# Maturing a Minibinder Against a TUDOR Domain, One Swap at a Time

The target is a hypervirulence associated protein TUDOR domain-containing protein from Actinomycetota, and the binder is a minibinder of 70 residues.

Target sequence: MGEVDPLGTRRDGLDAFLDQKVEEGYVIETRTDTHAIISRRPKRLKRFTSGADPGRYVVEVDEDGVATMRPAEPRRK

Starting binder sequence: QRALSMMKMTKAQARDFMEAIGPVHMRRINRILNNGEGLSLEQKMRAVRELMEDFRDVERSVRAQVRDDQ

Co-folded model of the target and the binder:
Amino acid sequence: MGEVDPLGTRRDGLDAFLDQKVEEGYVIETRTDTHAIISRRPKRLKRFTSGADPGRYVVEVDEDGVATMRPAEPRRK
Amino acid sequence: QRALSMMKMTKAQARDFMEAIGPVHMRRINRILNNGEGLSLEQKMRAVRELMEDFRDVERSVRAQVRDDQ
């Protein structure tokens, strides 16, 4: 019963979290084994909205594989 | 290993990634220092140190994934 692979635990937790977010409509921009940047996929009804930019978020996982998601600062072009 | 080759980044992607992570990381540190009611000073500094080590690990991982200058 050796569950002593902390990096693997973090990576598996991140994978599971990101799979769920992709199903919710997020796009993964960049990732490592422990962190990721995601943003919301634009809805098909963009012509109705004011054209607000989609939010970007930082996802982090701890040693227990528990993910947290926080807003990232908007990217400057 | 093969997994490492699948995680390569461009220099621009790496820079953007670190720019996005840094401010979030700093906000977490500040929250602990300013809003860590019930934590001793020692507990706060331990939490901050762990966050700084995590950031350093992320930076090292990102550097390992950047393709050579082309």
């Amino acid at each position: 019963m050796g569950e002593v692979d902390p990096l693997g635990t973090r990576r598996d937790g991140l994978d599971a979290f990101l799979d769920q977010k992709v199903e919710e409509g997020y796009v993964i921009e960049t990732r490592t084994d422990t962190h990721a940047i995601i943003s919301r996929r634009p809805k098909r009804l963009k012509r109705f909205t004011s054209g607000a930019d989609p939010g970007r978020y930082v996802v982090e996982v701890d040693e227990d594989g528990v993910a947290t998601m926080r807003p990232a600062e908007p990217r400057r072009k | 290993q093969r997994a490492l080759s699948m995680m390569k980044m461009t220099k621009a992607q790496a820079r953007d990634f670190m720019e996005a992570i840094g401010p979030v990381h700093m906000r977490r540190i500040n929250r602990i220092l300013n809003n860590g009611e019930g934590l001793s000073l020692e507990q706060k500094m331990r939490a901050v140190r762990e966050l700084m080590e995590d950031f350093r690990d992320v930076e090292r991982s990102v550097r390992a994934q950047v393709r050579d200058d082309q």

The binder lays two helices and a short loop across the target's strands. Facing its first helix is a mostly greasy patch formed by the target's His35, Ala36, Ile37 and Val58, with Thr30 and Thr32 alongside. Charged target residues surround it: Arg10, Arg56, Arg70 and Arg75 are positive, while Glu29, Asp33, Glu60 and Glu73 are negative.

In the starting model, the binder's Phe17, Ala20, Ile21 and Val24 cover the greasy patch. Binder Asp16 pairs with target Arg56 and Arg75, and binder Asp54 pairs with target Arg10.

All structures and effects described here come from computation, with no experiment behind them. Each round makes one or more swaps in the current baseline, and a variant becomes the new baseline only if it is predicted to be better. Before reading each outcome, try to guess it from the chemistry.

## Round 1: R28K

Arg28 sits on the binder's first helix. It forms a salt bridge with target Glu60 and lies against target Arg70, another positive charge. The swap to lysine keeps the positive charge on a slimmer side chain.

R28K is expected to be a stronger binder than the starting design, and it becomes the baseline. Lys28 keeps the salt bridge with Glu60 and no longer crowds Arg70. Relief from that repulsion is a likely reason for the gain.

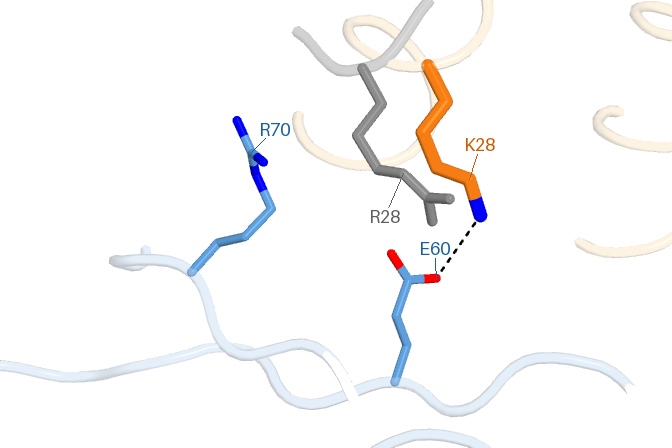
R28K beside target residues Glu60 and Arg70, with the old side chain in gray, the new one in orange and the target's residues in blue. Each close-up shows one of several predicted models, with close polar atoms joined by dashes; the text goes by what most predictions agree on, which may be fewer bonds.

## Round 2: M9E + F17L

Met9, in the binder's loop, makes only light contact at the edge of the site, near target Arg31. Phe17, on the first helix, is far more buried, touching target Thr30, Thr32, His35, Ala36 and Ile37. One swap brings in a negative charge, and the other trades an aromatic ring for a smaller greasy side chain.

The pair is predicted to weaken binding severely, so the baseline stays. The model no longer settles on a reliable placement for the binder, which leaves no new contacts to interpret. Losing the broad ring of Phe17 may contribute, but the two swaps are not separated.

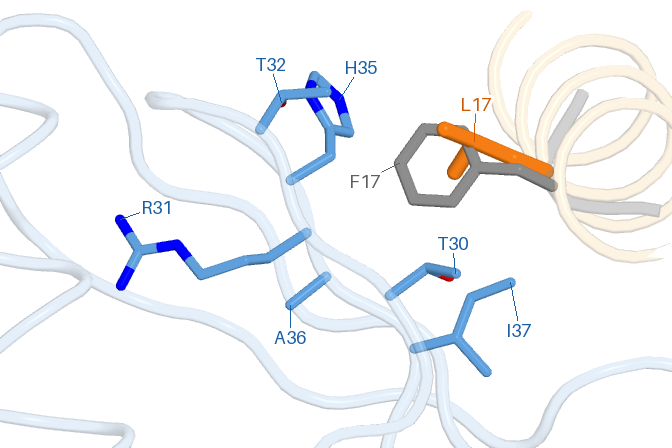
F17L laid onto the earlier design's pose, with target residues Thr30, Arg31, Thr32, His35, Ala36 and Ile37.

## Round 3: F17Y

Here Phe17 changes alone. Tyrosine keeps the aromatic ring and adds one polar hydroxyl group, in a spot where the phenylalanine touches both greasy and polar target residues.

F17Y far underperforms the baseline in silico and is dropped. Again the binder has no dependable placement, so the contacts cannot say why such a small addition costs so much.

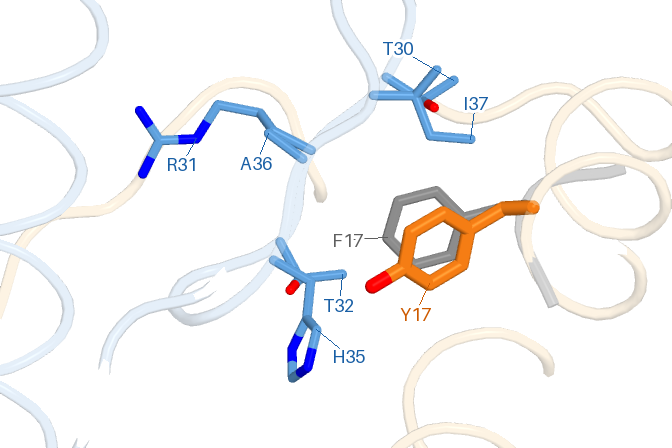
F17Y laid onto the earlier design's pose, with target residues Thr30, Arg31, Thr32, His35, Ala36 and Ile37.

## Round 4: S5N

Ser5 lies in the binder's loop and has no lasting contact with the target. Asparagine is a little larger and also polar.

S5N is predicted to leave binding about where it was, and the baseline stays. Asn5 finds no lasting contact either, which fits a position that plays little direct part in the interface.

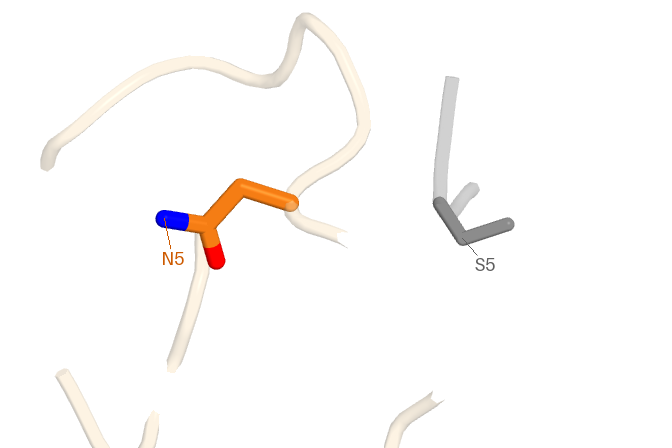
S5N, with the old binder laid onto the new pose and no target residue close enough to be drawn.

## Round 5: D16V + V24I

Asp16, on the binder's first helix, forms salt bridges with target Arg56 and Arg75, although target Glu29 is a like charge nearby. Val24, two turns along, rests against target Val58. The first swap removes a charge, while the second slightly enlarges a greasy side chain.

Together they are expected to make a far weaker binder, and the baseline is kept. The predicted placement is no longer trustworthy. Valine cannot pair with the two arginines, which is a plausible cause, though V24I could also share the blame.

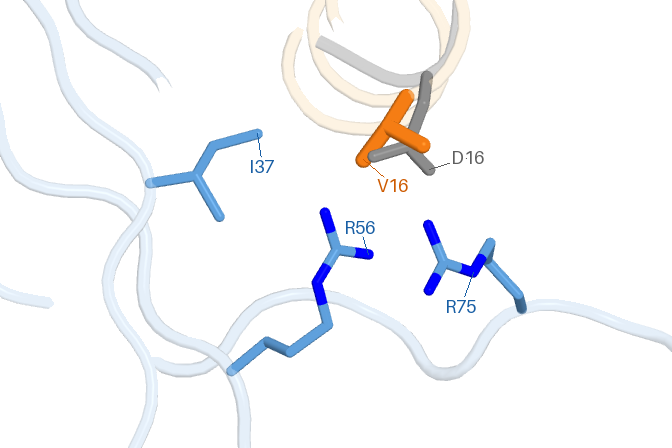
D16V laid onto the earlier design's pose, with target residues Ile37, Arg56 and Arg75.

## Round 6: F17K + S61Y

Phe17 still covers the patch from Thr30 to Ile37. Ser61, on the binder's second helix, only grazes target Thr32. The swaps put a positive charge at position 17 and a large aromatic ring at position 61.

This pair is predicted to weaken binding drastically, so neither swap is carried forward. No reliable pose emerges. A charged lysine is a poor match for greasy neighbors such as Ala36 and Ile37, but the effect of S61Y is not isolated.

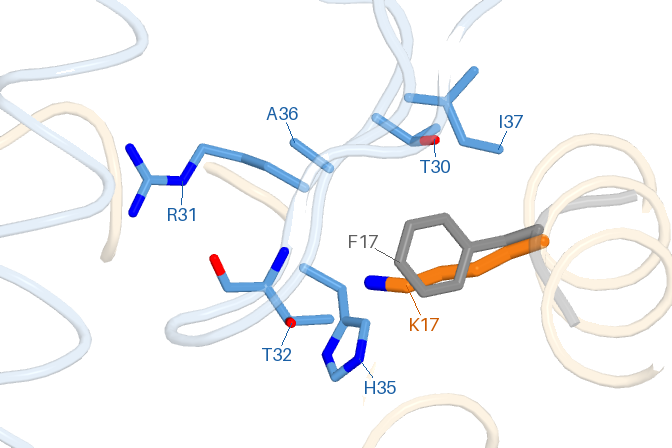
F17K laid onto the earlier design's pose, with target residues Thr30, Arg31, Thr32, His35, Ala36 and Ile37.

## Round 7: R27Q

Arg27, on the binder's first helix, forms a salt bridge with target Glu73 but also sits near the like charge of target Arg70. Glutamine is polar and uncharged.

R27Q performs about as well as the baseline in silico, and the baseline does not change. Gln27 has no lasting target contact. The lost attraction to Glu73 and the lost repulsion from Arg70 may roughly cancel.

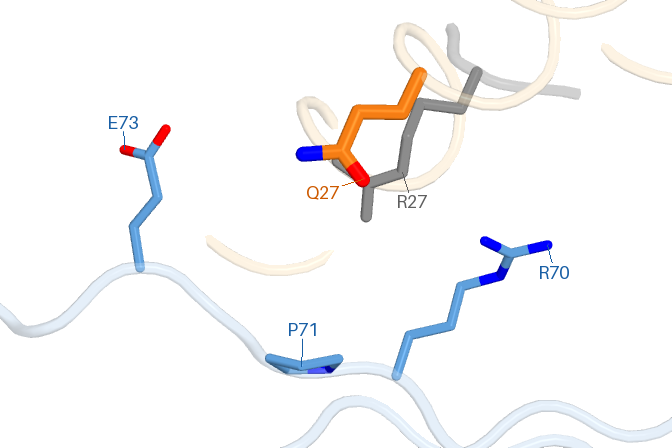
R27Q with target residues Arg70, Pro71 and Glu73.

## Round 8: F17W + A20V

Phe17 and Ala20 are neighbors on the same face of the binder's first helix, and both touch target Ile37. Both swaps add bulk: a larger aromatic ring at 17 and a branched side chain at 20.

The double variant far underperforms the baseline in silico and is set aside. Its placement is uncertain. Crowding against the target is a reasonable suspicion, but nothing shows which of the two would cause it.

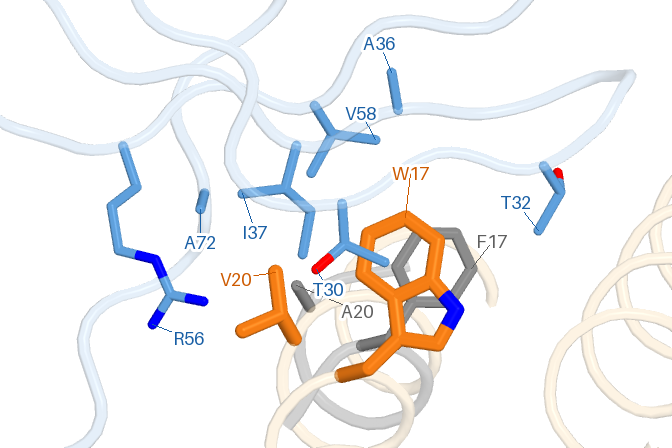
F17W and A20V with target residues Thr30, Thr32, Ala36, Ile37, Arg56, Val58 and Ala72.

## Round 9: D57R + S61Q

Both positions are on the binder's second helix. Asp57 has no steady partner on the target, and Ser61 just brushes Thr32. The swaps reverse a charge at 57 and place a longer polar side chain at 61.

The pair is expected to be a stronger binder and becomes the new baseline. Gln61 now lies against target Thr32 and Asp33, with hydrogen bonds to both the side chain and the backbone of Asp33. The binder's unchanged Gln65 also gains a hydrogen bond to the backbone of Arg31. Arg57, by contrast, lands near the like charge of target Arg10. The contacts therefore point to Gln61 as the likelier source of the gain, without proving it.

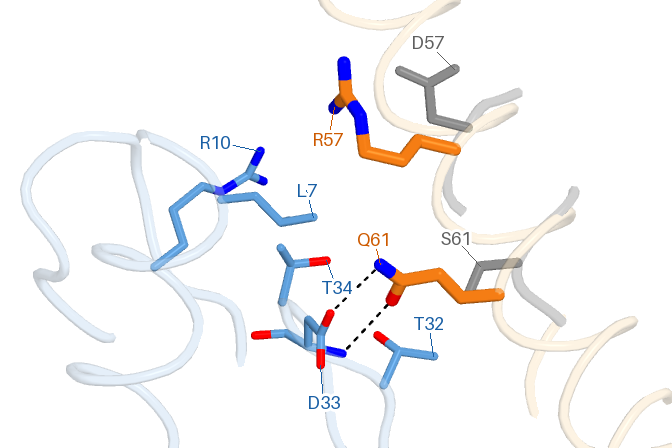
S61Q and D57R with target residues Leu7, Arg10, Thr32, Asp33 and Thr34.

## Round 10: F17L + Q61H

In the new baseline, Phe17 touches target Arg31 as well as its earlier partners, and Gln61 holds Asp33. Leucine is smaller than phenylalanine, and histidine replaces glutamine's flexible amide with a ring.

This combination is predicted to weaken binding by a wide margin, and the baseline stands. Leu17 reaches only Thr30 and Ile37. His61 still touches Thr32 and Asp33 but keeps only the backbone hydrogen bond, and Gln65 loses its bond to Arg31. The smaller side chain at 17 probably leaves much of the patch uncovered, though the swaps' separate costs are unknown.

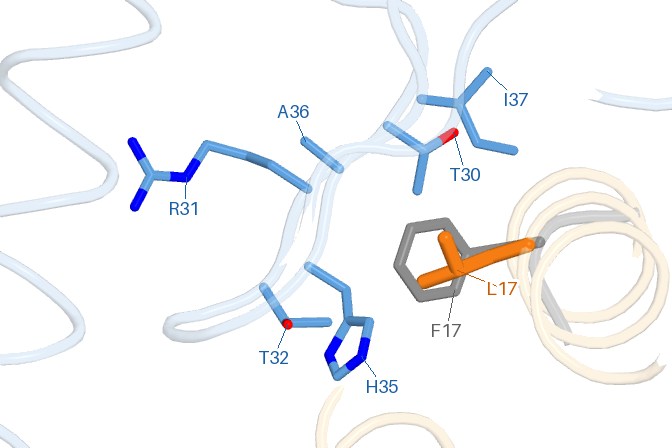
F17L with target residues Thr30, Arg31, Thr32, His35, Ala36 and Ile37.

## Round 11: N35H

Asn35 lies at the far end of the binder's first helix, with no steady contact to the target. Histidine brings a ring to the same place.

N35H outperforms the baseline in silico and replaces it. Yet His35 of the binder, not to be confused with the target's His35, also makes no steady contact. The interface offers no explanation for this gain.

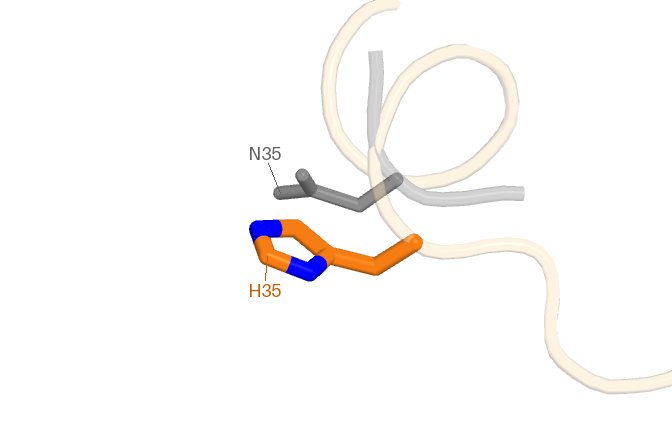
N35H, with no target residue close enough to be drawn.

## Round 12: F17Y

Phe17 touches target Thr30, Arg31, Thr32, His35, Ala36 and Ile37. The swap to tyrosine is now made on a baseline that carries Lys28, His35, Arg57 and Gln61.

F17Y is again expected to be a much weaker binder, so Phe17 stays. This time the contacts look good: Tyr17 keeps every partner and adds hydrogen bonds to Thr32 and to the backbone of His35. The one listed loss is the contact between binder Val24 and target Arg70. That seems too little to account for so large a drop, which remains unexplained.

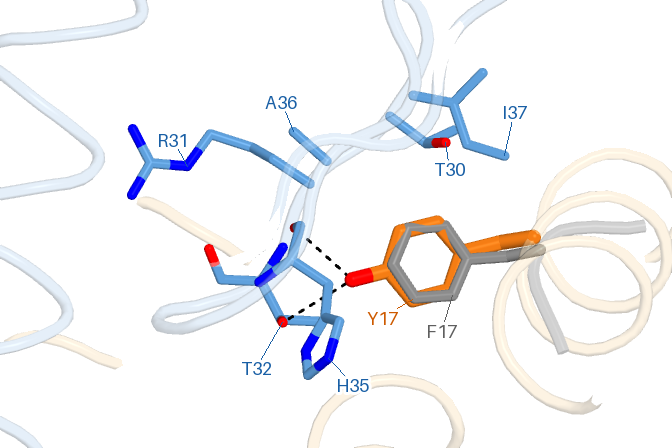
F17Y with target residues Thr30, Arg31, Thr32, His35, Ala36 and Ile37.

## Round 13: F17V + R31A

Phe17 has the same broad set of contacts, while the binder's Arg31, farther along the helix, has no steady one. Valine is much smaller than phenylalanine, and alanine removes a charge.

The pair underperforms the baseline in silico, and the baseline is retained. Val17 touches only Thr30 and Ile37, the binder shifts on the target, and its Gln13 loses contact with Thr30. Since position 31 touches nothing steadily before or after, the shrunken side chain at 17 is the likelier culprit, but not a proven one.

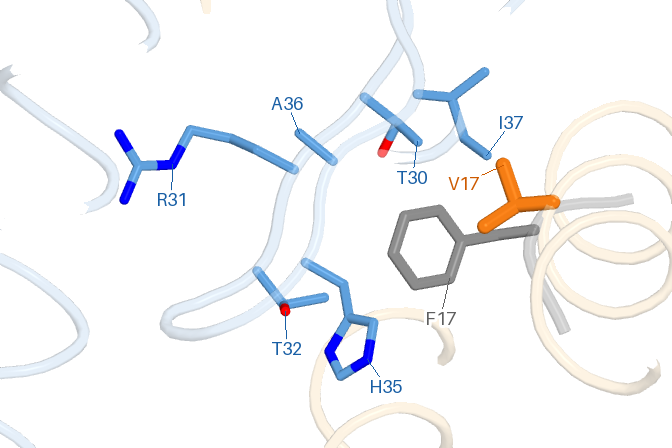
F17V with target residues Thr30, Arg31, Thr32, His35, Ala36 and Ile37.

## Round 14: L4E + H25Q

Leu4, in the binder's loop, comes only marginally near target Asp15. His25, on the first helix, rests against target His35. The swaps introduce a negative charge at 4 and replace a ring with a flexible polar chain at 25.

Together they are predicted to weaken binding greatly, and the baseline is unchanged. Glu4 has no steady contact, and Gln25 leaves His35 for a faint touch on Glu60. Losing the ring against His35 may matter, but L4E is not ruled out as a cause.

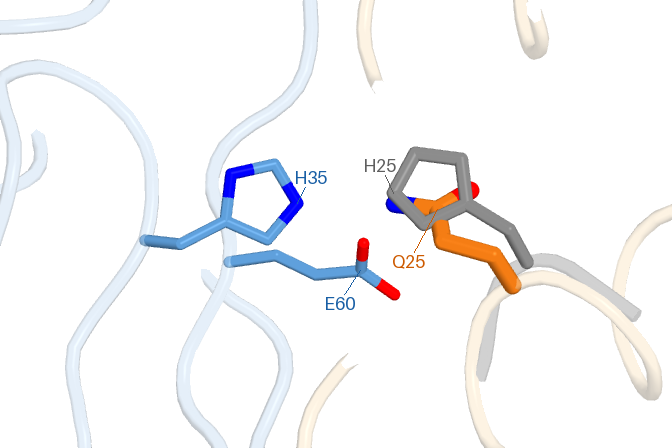
H25Q with target residues His35 and Glu60.

## Round 15: F17Y + H25F

Phe17 covers its usual patch, and His25 rests on target His35. Tyrosine adds a hydroxyl group at 17, while phenylalanine gives 25 a greasier ring.

The pair is expected to be a stronger binder and becomes the baseline. Tyr17 makes hydrogen bonds to Thr32 and to the backbone of His35, though it gives up Ala36, and Phe25 still lies on His35. Val24 loses Arg70, just as it does with F17Y alone. Because that single swap fails on this same baseline, H25F appears to make the difference here, perhaps through its greasier ring. H25F alone is not tested.

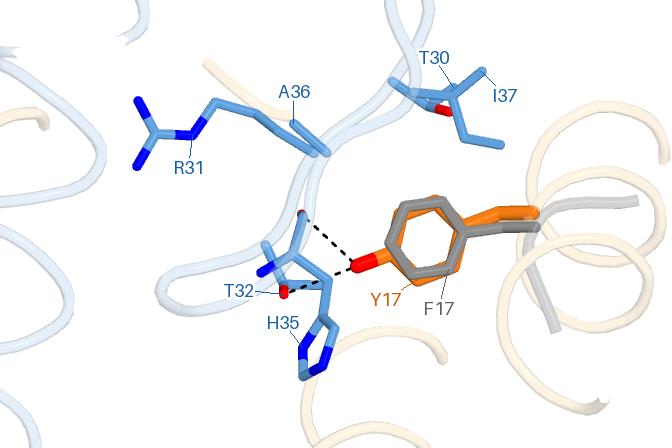
F17Y with target residues Thr30, Arg31, Thr32, His35, Ala36 and Ile37.

## Round 16: P23N + K28R

Pro23, on the binder's first helix, rests against target Glu73, and Lys28 pairs with Glu60. Asparagine is polar where proline is not, and arginine restores the starting residue at 28.

This pair is predicted to weaken binding, so the baseline keeps Pro23 and Lys28. Asn23 still touches Glu73, and Arg28 still pairs with Glu60. The listed contacts therefore do not explain the loss or divide it between the swaps.

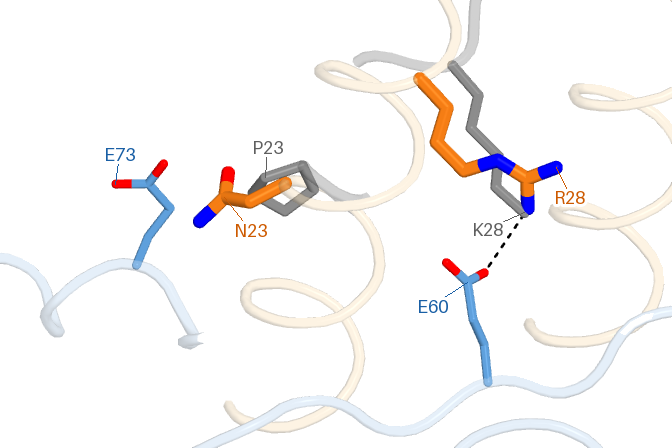
P23N and K28R with target residues Glu60 and Glu73.

## The final design

The best design is the Round 15 variant, which carries R28K, D57R, S61Q, N35H, F17Y and H25F. It is expected to be a far stronger binder than the starting design, and its modelled placement is confident.

Final binder sequence: QRALSMMKMTKAQARDYMEAIGPVFMRKINRILNHGEGLSLEQKMRAVRELMEDFRRVERQVRAQVRDDQ

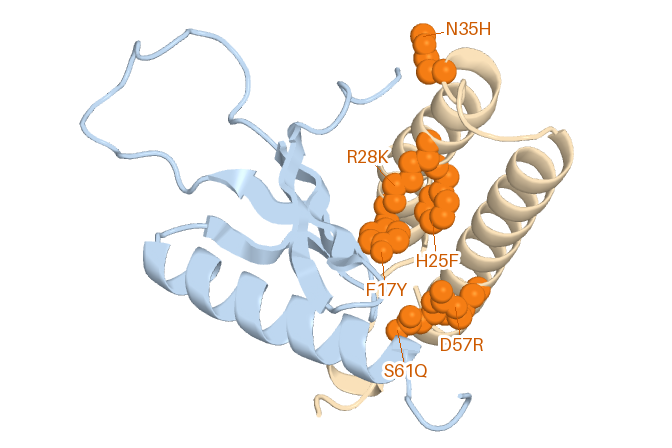
The whole final complex, with the target in pale blue, the binder in pale orange and the side chains that differ from the start as orange spheres.

## What this target wants from a binder

The predictions favor a large aromatic side chain at position 17, lying across target Thr30 to Ile37. Leucine, valine, lysine and tryptophan all appear in losing variants, though always beside another swap. Tyrosine fails alone and succeeds only with Phe25, so positions 17 and 25 are best chosen together. At 25, a ring against target His35 looks preferable to glutamine, again with the doubt that comes from paired swaps.

Around that center, charge and polarity matter. Keeping Asp16 opposite Arg56 and Arg75 seems wise, as does Lys28 opposite Glu60, where lysine beats arginine in the one clean comparison. Gln61 suits Asp33, but its benefit is not separated from that of D57R. Position 27 tolerates the loss of its charge.

What the predictions advise against is a small or charged side chain at 17, and extra bulk at 17 and 20 together. They also carry a caution: F17Y alone gains hydrogen bonds and still loses, while N35H wins without touching the target. A contact list is a guide to this interface, not a full account of it.